The surface that the binder covered on its target, an actinomycete DUF5615 domain-containing protein, consisted of one face of a helix, a neighbouring strand and the adjoining loops. The binder was a 93-residue miniprotein. Every structure and every effect on binding described here was computed, not measured.

Target sequence: MKLLLDEMYPSTLSAALKAAGIDATAVGALGLTARSDAEVFATAVAGDHALLTENVADFTRLAAEWIANGNHHPGLLIALSSRFSRRPSGIKPLAAAVKAVVHQQLDDRVVYLRRAV

Starting binder: QKKKLSLKEAVKIGIKNFGLESSNEDELVNVAKEILKEFKNEIKKKGAKGVNLESRAEIYVKKYGDLFEDVSYDNAVDFFLFILTIYGIDFRQ

The predicted pose of the binder on its target:
Amino acid sequence: MKLLLDEMYPSTLSAALKAAGIDATAVGALGLTARSDAEVFATAVAGDHALLTENVADFTRLAAEWIANGNHHPGLLIALSSRFSRRPSGIKPLAAAVKAVVHQQLDDRVVYLRRAV
Amino acid sequence: QKKKLSLKEAVKIGIKNFGLESSNEDELVNVAKEILKEFKNEIKKKGAKGVNLESRAEIYVKKYGDLFEDVSYDNAVDFFLFILTIYGIDFRQ
């Protein structure tokens, strides 16, 4: 699984994911800083990346419309702020939650990540 | 030339996404309509910042959970989150 991290995520999350064996790339590393959510989503799909974001509404709608139009995407992983702290202490729980789902079929799926046990 | 996603289409996608194939689609569409009305009224009363999305989804699972056949609590919550995040929050101006 290739994972694209939304611009808001710190490099420490990218490092934690890589240490867990996950191919994670930040939006900034692809030159997508300040691009619209639609452009970010389309670029993730074109590069065969599942997208990790905390921006629930815009990306959920984009992903659902994508499917309704007969298209496919590699997966949308949503980290609700009610479930994962935005502070540094939230990095490890979030990385563990991503690791918990990497072996699933994520194609065309919206996944609301949950804290791992 | 944007295609707007109908609620029935969103419910169909949500059924597949969250494993609700054992549940009645028409009943889920009707419940989706009801929770969207209730959610928009709650936002109107409290403002968007005054409404917790996950807490509202859990309230709706408690209120409407009898419709879910062989579905985990977590998947029922996530189905309502899906509907609420597509239609329940002011999407744009």

Initially, binder helix 1 touched the target's helix and strand through Ile13, Asn17 and Phe18. Glu54, on helix 3, met the target loop carrying Ser82 and Arg83, while helix 4 ran from target Arg114 past Tyr112 to Thr60. Each variant was compared with the parent, the best design up to that point.

Asn17→Gln/Tyr60→Gln/Ile89→Lys was predicted to be about equivalent to the parent. Gln17 kept the hydrogen bond to the target's Val110 backbone and added one to that of Asp108. Lys89 reached target Ala57, while binder position 60 stayed off the interface. The extra contacts brought no clear benefit, and the starting design was retained.

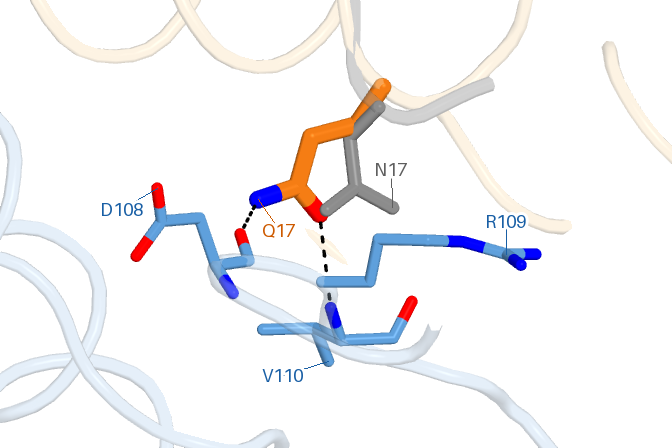
Asn17→Gln near target Asp108, Arg109 and Val110, with the old side chain gray, the new one orange and target residues blue. Here and below, any dashes link polar atoms that lie close in one sampled model; only those that persist from model to model count as bonds in the text.

For Ile13→Val/Asp74→Pro/Asp78→Glu/Leu81→Glu, the prediction was much reduced binding, with no reliable placement of the binder. Both aspartates had paired with target Arg114, and Leu81 had rested against target Leu80 and Tyr112. A proline in helix 4 or a charge on that hydrophobic patch could each have been costly.

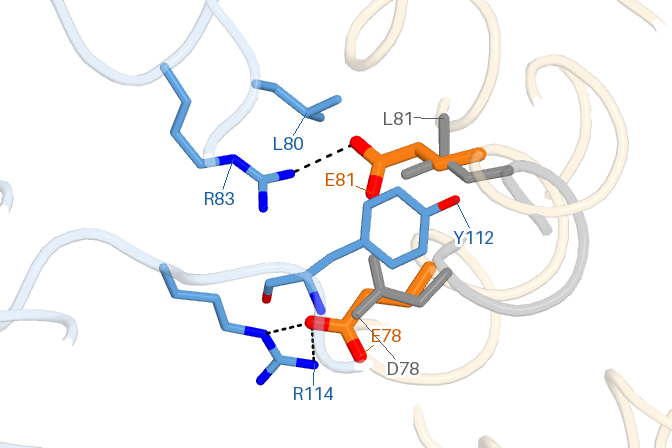
Asp78→Glu/Leu81→Glu with target Leu80, Arg83, Tyr112 and Arg114.

With Gln1→Ser/Asp74→Asn/Gly88→Val, predicted binding went up. Asn74 gave up the salt bridge to target Arg114 but kept its backbone hydrogen bond and packing, and Ser1 made no lasting contact. Val88 supplied a side chain against target Ala57, while binder Ile86 and Ile89 settled onto target Arg61. Closer packing at this end of helix 4 may explain the gain, although no mutation was tested alone. This variant became the parent.

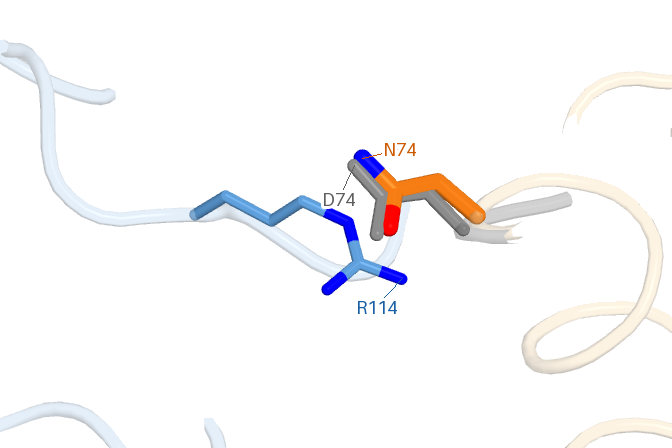
Asp74→Asn beside target Arg114.

Relative to that parent, Leu5→Gln/Asn74→Val/Leu81→Phe/Asp90→Ser deteriorated sharply in predicted binding. Phe81 lay against target Leu80 and Tyr112, but the other new residues lost touch with the target. Gone were Leu5's packing against target Ala64 and Glu65, the hold on target Arg114 from position 74, and Asp90's salt bridge to target Arg61.

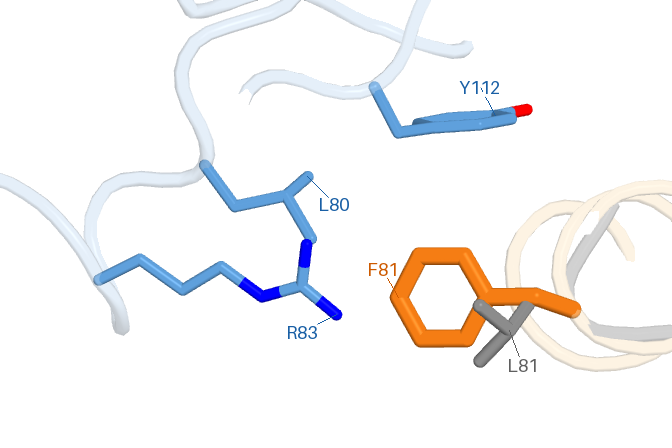
Leu81→Phe with target Leu80, Arg83 and Tyr112, the old binder overlaid on the new pose.

The Phe18→Met/Glu54→Trp/Asp90→Trp variant was expected to bind far less tightly. Trp54 spread across target Leu80, Arg83, Tyr112 and Arg114, but gave up the glutamate's hydrogen bond to Ser82 and salt bridge to Arg83. Met18 only grazed the target strand, and Trp90 lost target Arg61. Added bulk apparently could not replace charge pairing.

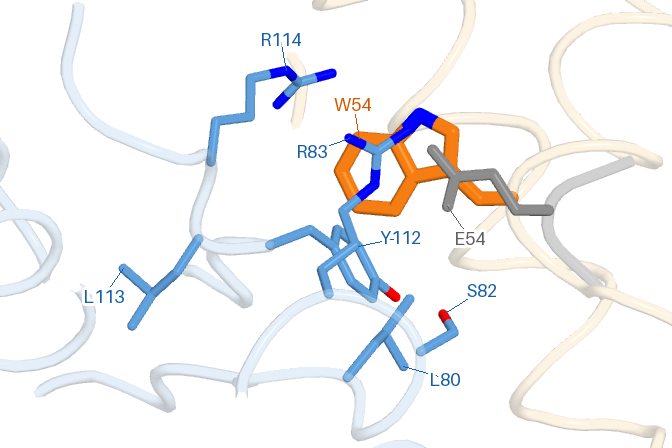
Glu54→Trp among target Leu80, Ser82, Arg83, Tyr112 and Arg114.

The computed outcome of Lys2→His/Glu9→Met/Ile13→Phe/Asn74→Val was negative for binding. His2 gained a hydrogen bond to target Glu65, and Met9 remained peripheral. Phe13 traded target Ala68 for Val110, while Val74 lost the backbone hydrogen bond to target Arg114. Binder Asn17 also left target Arg109, suggesting that the larger ring disturbed the seating of helix 1.

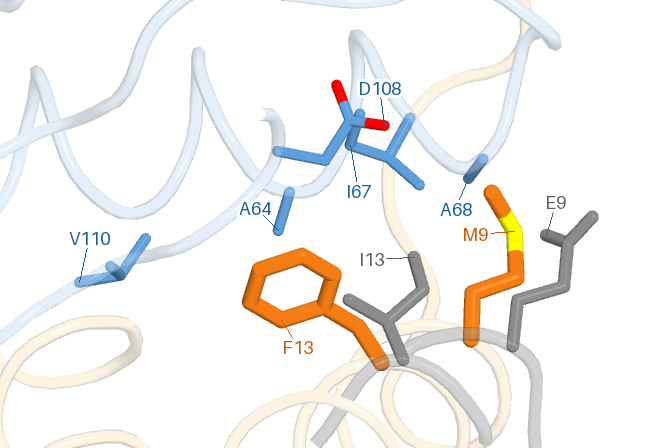
Ile13→Phe/Glu9→Met near target Ala64, Ile67, Ala68 and Val110.

Phe18→Leu/Thr85→Val/Ile89→Met was predicted to be weaker than the parent. Leu18 no longer reached target Tyr112. Val85 still fitted against the target helix but had no hydroxyl to offer Tyr112. Met89 merely brushed target Arg61, where isoleucine had covered Ala57, Asp58 and Arg61, so thinner packing at both sites was a plausible cause.

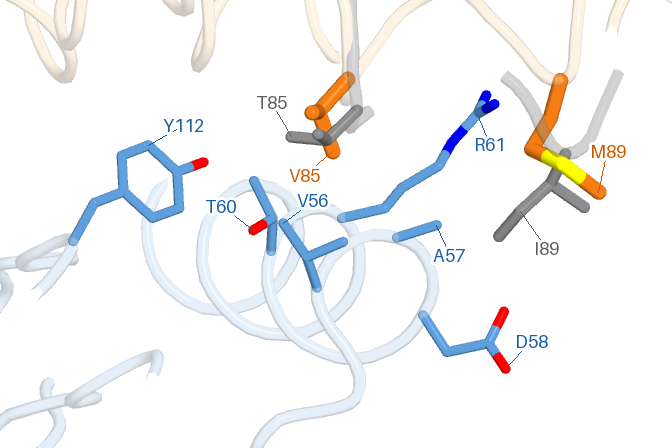
Thr85→Val/Ile89→Met with target Val56, Ala57, Thr60, Arg61 and Tyr112.

The prediction for Lys2→Leu/Lys3→Trp/Asn17→Val/Leu81→Val was reduced binding. Trp3 found new contacts along the target helix, Leu2 hardly engaged, and Val81 still touched target Tyr112. Val17 stayed against the strand, but its nonpolar side chain could not hydrogen-bond to the target's Val110 backbone. Binder Asp78 also lost its salt bridge to target Arg83.

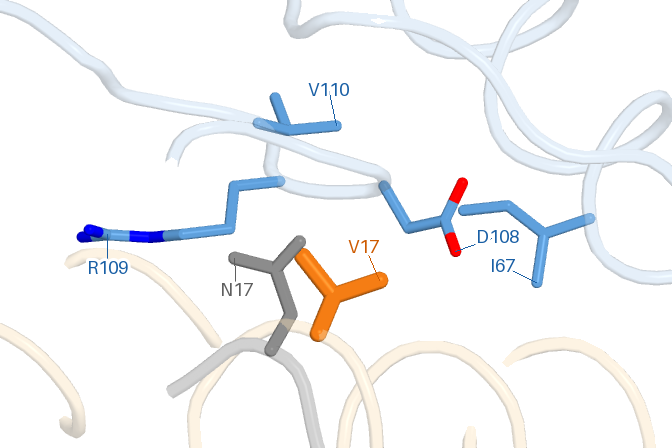
Asn17→Val near target Ile67, Asp108, Arg109 and Val110.

With Leu5→Ile/Glu54→Arg/Asp90→Asn, modelled binding fell steeply. Ile5 extended its packing to target Ala68. Arg54, however, put a positive charge beside target Arg83 and Arg114, and neutral Asn90 lost the salt bridge to target Arg61. Replacing attraction with repulsion was the likeliest problem.

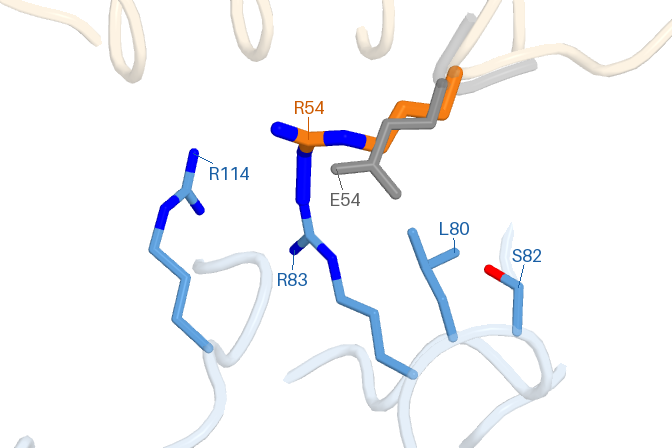
Glu54→Arg facing target Ser82, Arg83 and Arg114.

Predicted binding also deteriorated for Ile13→Thr/Val88→Phe/Asp90→Glu. Smaller, polar Thr13 all but abandoned the hydrophobic patch of target Ala64, Ile67 and Ala68, and Phe88 only skimmed target Ala57. Glu90 kept its charge yet lost target Arg61, suggesting that side-chain length mattered to that pairing.

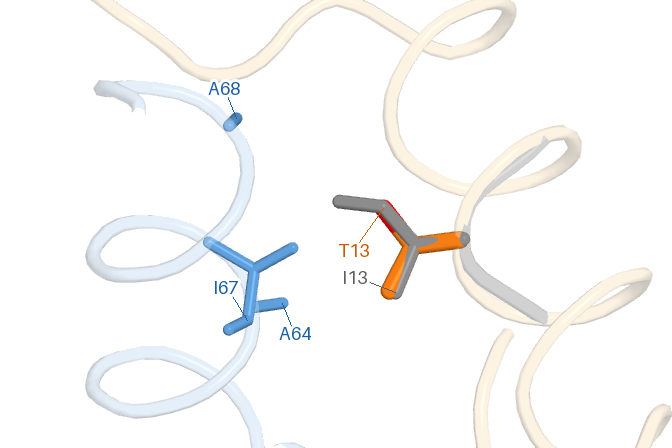
Ile13→Thr beside target Ala64, Ile67 and Ala68.

The Leu5→His/Ile13→Phe/Phe18→Asn variant was expected to bind much less tightly. His5 still met the target helix, but Phe13 left its hydrophobic patch and Asn18 scarcely reached target Tyr112. A new salt bridge from binder Arg92 to target Asp37 apparently could not offset the loosening of helix 1.

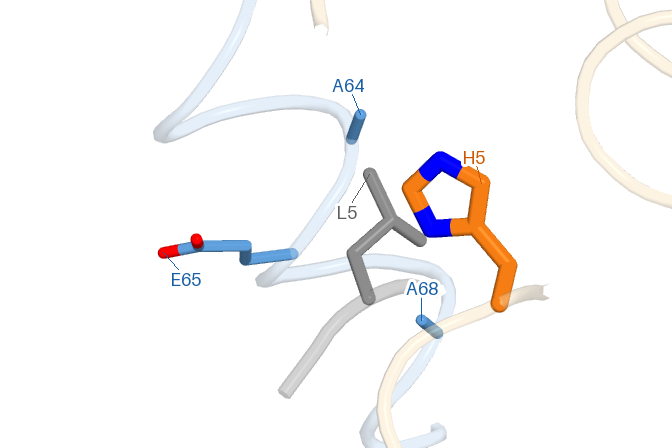
Leu5→His near target Ala64, Glu65 and Ala68.

The computed outcome of Ile13→Lys/Glu54→Gln/Asp78→Leu was strongly negative, and the binder's position was too uncertain to read contacts from. The mutations removed the acids that had paired with target Arg83 and Arg114 and put a charge where isoleucine had met nonpolar surface. Either change could have been responsible.

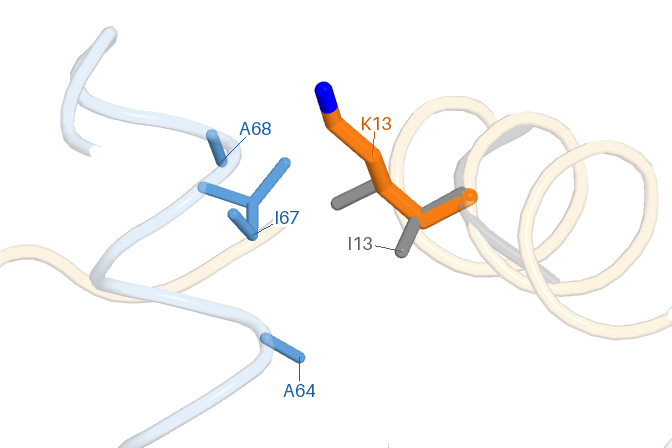
Ile13→Lys with target Ala64, Ile67 and Ala68, the variant overlaid on the parent's pose.

Lys2→Tyr/Asn17→Glu/Thr85→Ile was predicted to be far weaker, again without a dependable model of the complex. Lys2 had made no lasting contact. Glutamate, unlike Asn17, could not donate a side-chain hydrogen bond to the target's Val110 backbone, and isoleucine may have crowded target Val56 and Thr60.

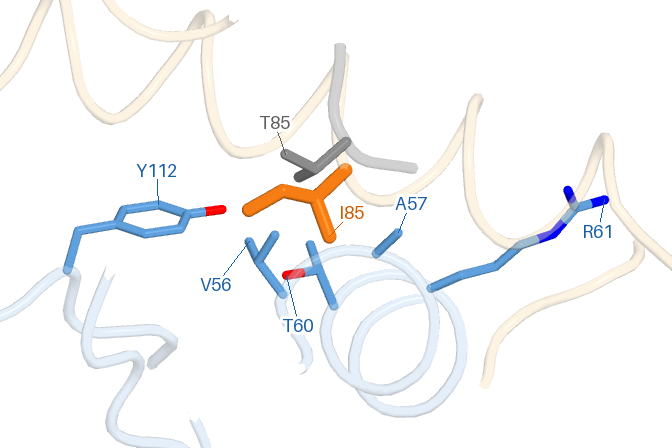
Thr85→Ile with target Val56, Thr60 and Tyr112, the variant overlaid on the parent's pose.

For Lys4→Met/Phe18→Leu/Ile89→Thr/Asp90→Asn, the prediction was reduced binding. Neither Met4 nor Leu18 held onto the target. Thr89 hydrogen-bonded to target Arg61, but the packing from binder Ile86 and Ile89 and the salt bridge from Asp90 all disappeared from that arginine, which seemed a poor exchange.

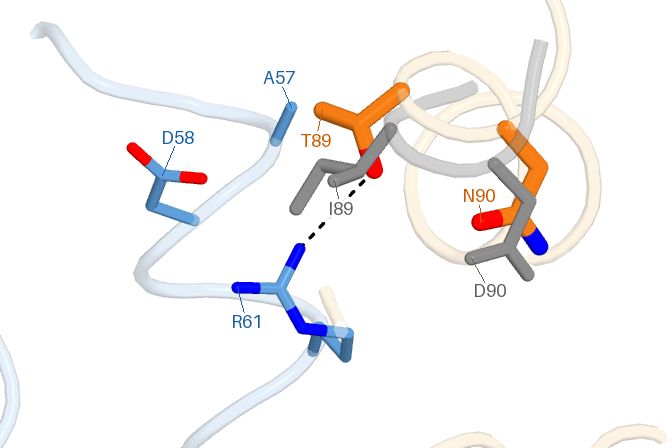
Ile89→Thr/Asp90→Asn beside target Ala57, Asp58 and Arg61.

With Phe18→Tyr/Leu53→Met/Phe82→Trp/Ile86→Leu, predicted binding dropped a long way. Tyr18 hydrogen-bonded to the target's Val110 backbone, while binder Asn17 lost its hold on the strand. Trp82 kept much the same neighbours as phenylalanine, but Leu86 largely withdrew from the target helix and Met53 made no lasting contact. The larger ring may have wedged the surfaces apart.

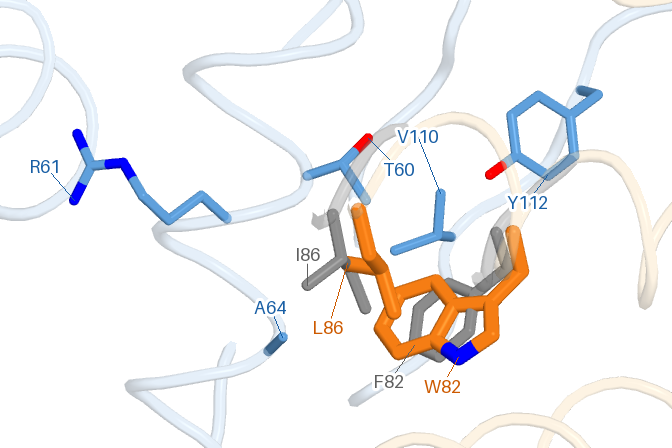
Phe82→Trp/Ile86→Leu with target Thr60, Arg61, Ala64, Val110 and Tyr112.

Relative to the parent, modelled binding declined for Phe18→Leu/Asn74→Lys/Ile89→Ser. Lys74 preserved the backbone hydrogen bond and packing with target Arg114 despite their like charges. Leu18 again missed target Tyr112, and little Ser89 only brushed target Ala57 and Asp58, making lost packing a likely explanation.

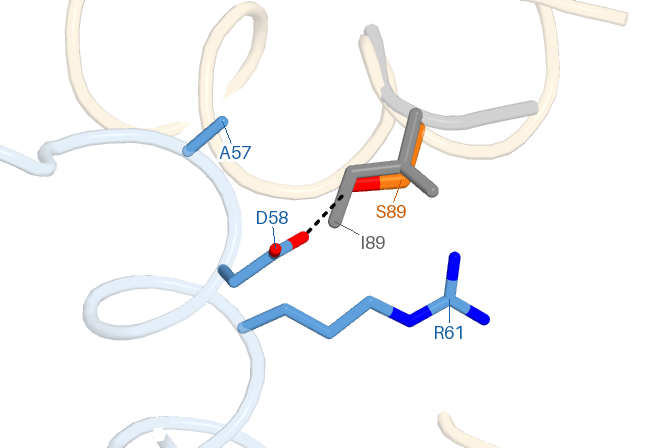
Ile89→Ser near target Ala57, Asp58 and Arg61.

The Lys3→Thr/Asn74→Gln/Ile89→Trp variant was expected to bind less tightly. Thr3 remained marginal, and Gln74 kept the contacts with target Arg114. Trp89 touched target Ala57 and hydrogen-bonded to Asp58 but left Arg61. Binder Phe82 also slipped off target Val110, hinting that helix 4 had shifted.

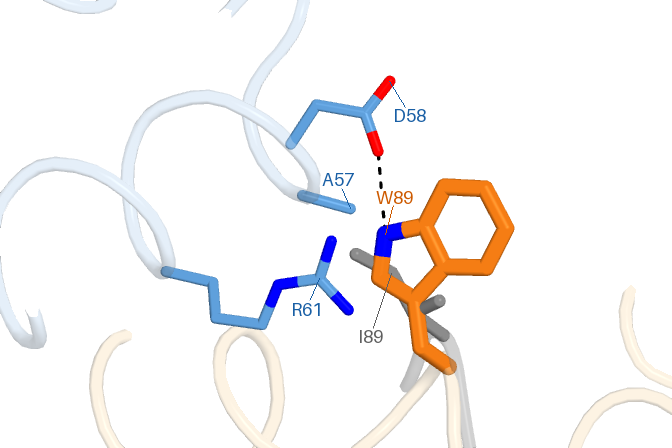
Ile89→Trp beside target Ala57, Asp58 and Arg61.

The computed outcome of Leu5→Ile/Phe18→Tyr/Thr85→Ser/Ile86→Thr was positive for binding. Ile5 added target Ala68, and Tyr18 exchanged packing against target Tyr112 for a hydrogen bond to the Val110 backbone. Ser85 kept target Thr60 but lost the hydrogen bond to Tyr112, which was evidently dispensable here. Thr86 formed a backbone hydrogen bond with target Arg61, and binder Leu53 closed onto target Val56. Smaller residues may have let helix 4 sit more snugly, but no single mutation could be credited. Ile5 and Tyr18 had each appeared in a much poorer variant, a reminder that an outcome belongs to the whole combination. All four mutations were kept.

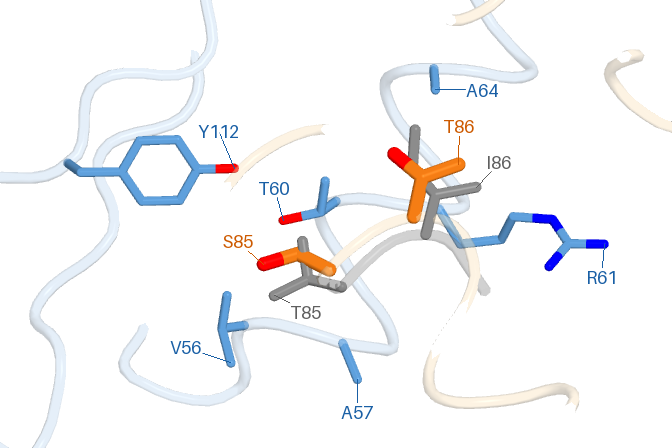
Thr85→Ser/Ile86→Thr with target Val56, Thr60, Arg61, Ala64 and Tyr112.

This last variant, which also inherited Gln1→Ser/Asp74→Asn/Gly88→Val, was the best overall, with a confidently modelled interface and better predicted binding than the start.

Final binder: SKKKISLKEAVKIGIKNYGLESSNEDELVNVAKEILKEFKNEIKKKGAKGVNLESRAEIYVKKYGDLFEDVSYNNAVDFFLFILSTYVIDFRQ

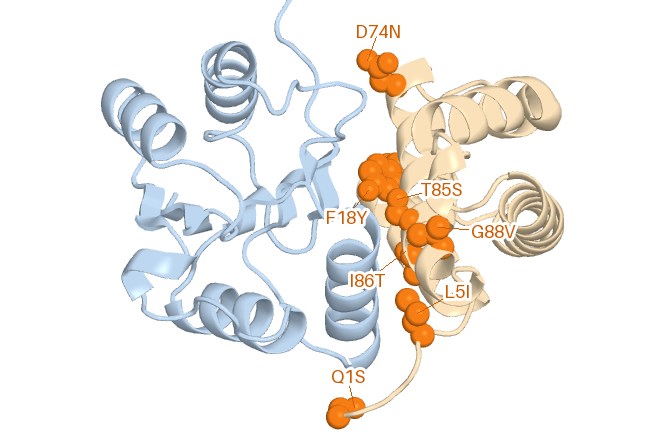
The final complex, with the target pale blue, the binder pale orange and side chains that differ from the start as orange spheres.

Read together, and allowing that mutations always came in groups, the predictions favored a hydrophobic centre flanked by acids. Binder Leu81 and Phe82 covered the region around target Tyr112, while branched aliphatic residues at binder positions 5, 13, 88 and 89 suited the target helix. Binder Glu54, Asp78 and Asp90 answered target Arg83, Arg114 and Arg61, respectively, whereas neutral asparagine sufficed at position 74. The target strand was best served by an amide at binder position 17 and an aromatic ring at 18, and small hydroxyl-bearing residues were accommodated at 85 and 86. The predictions argued against removing or reversing those acidic charges, placing polar or bulky residues at binder position 13, losing the ring at 18, or adding large aromatics along helix 4.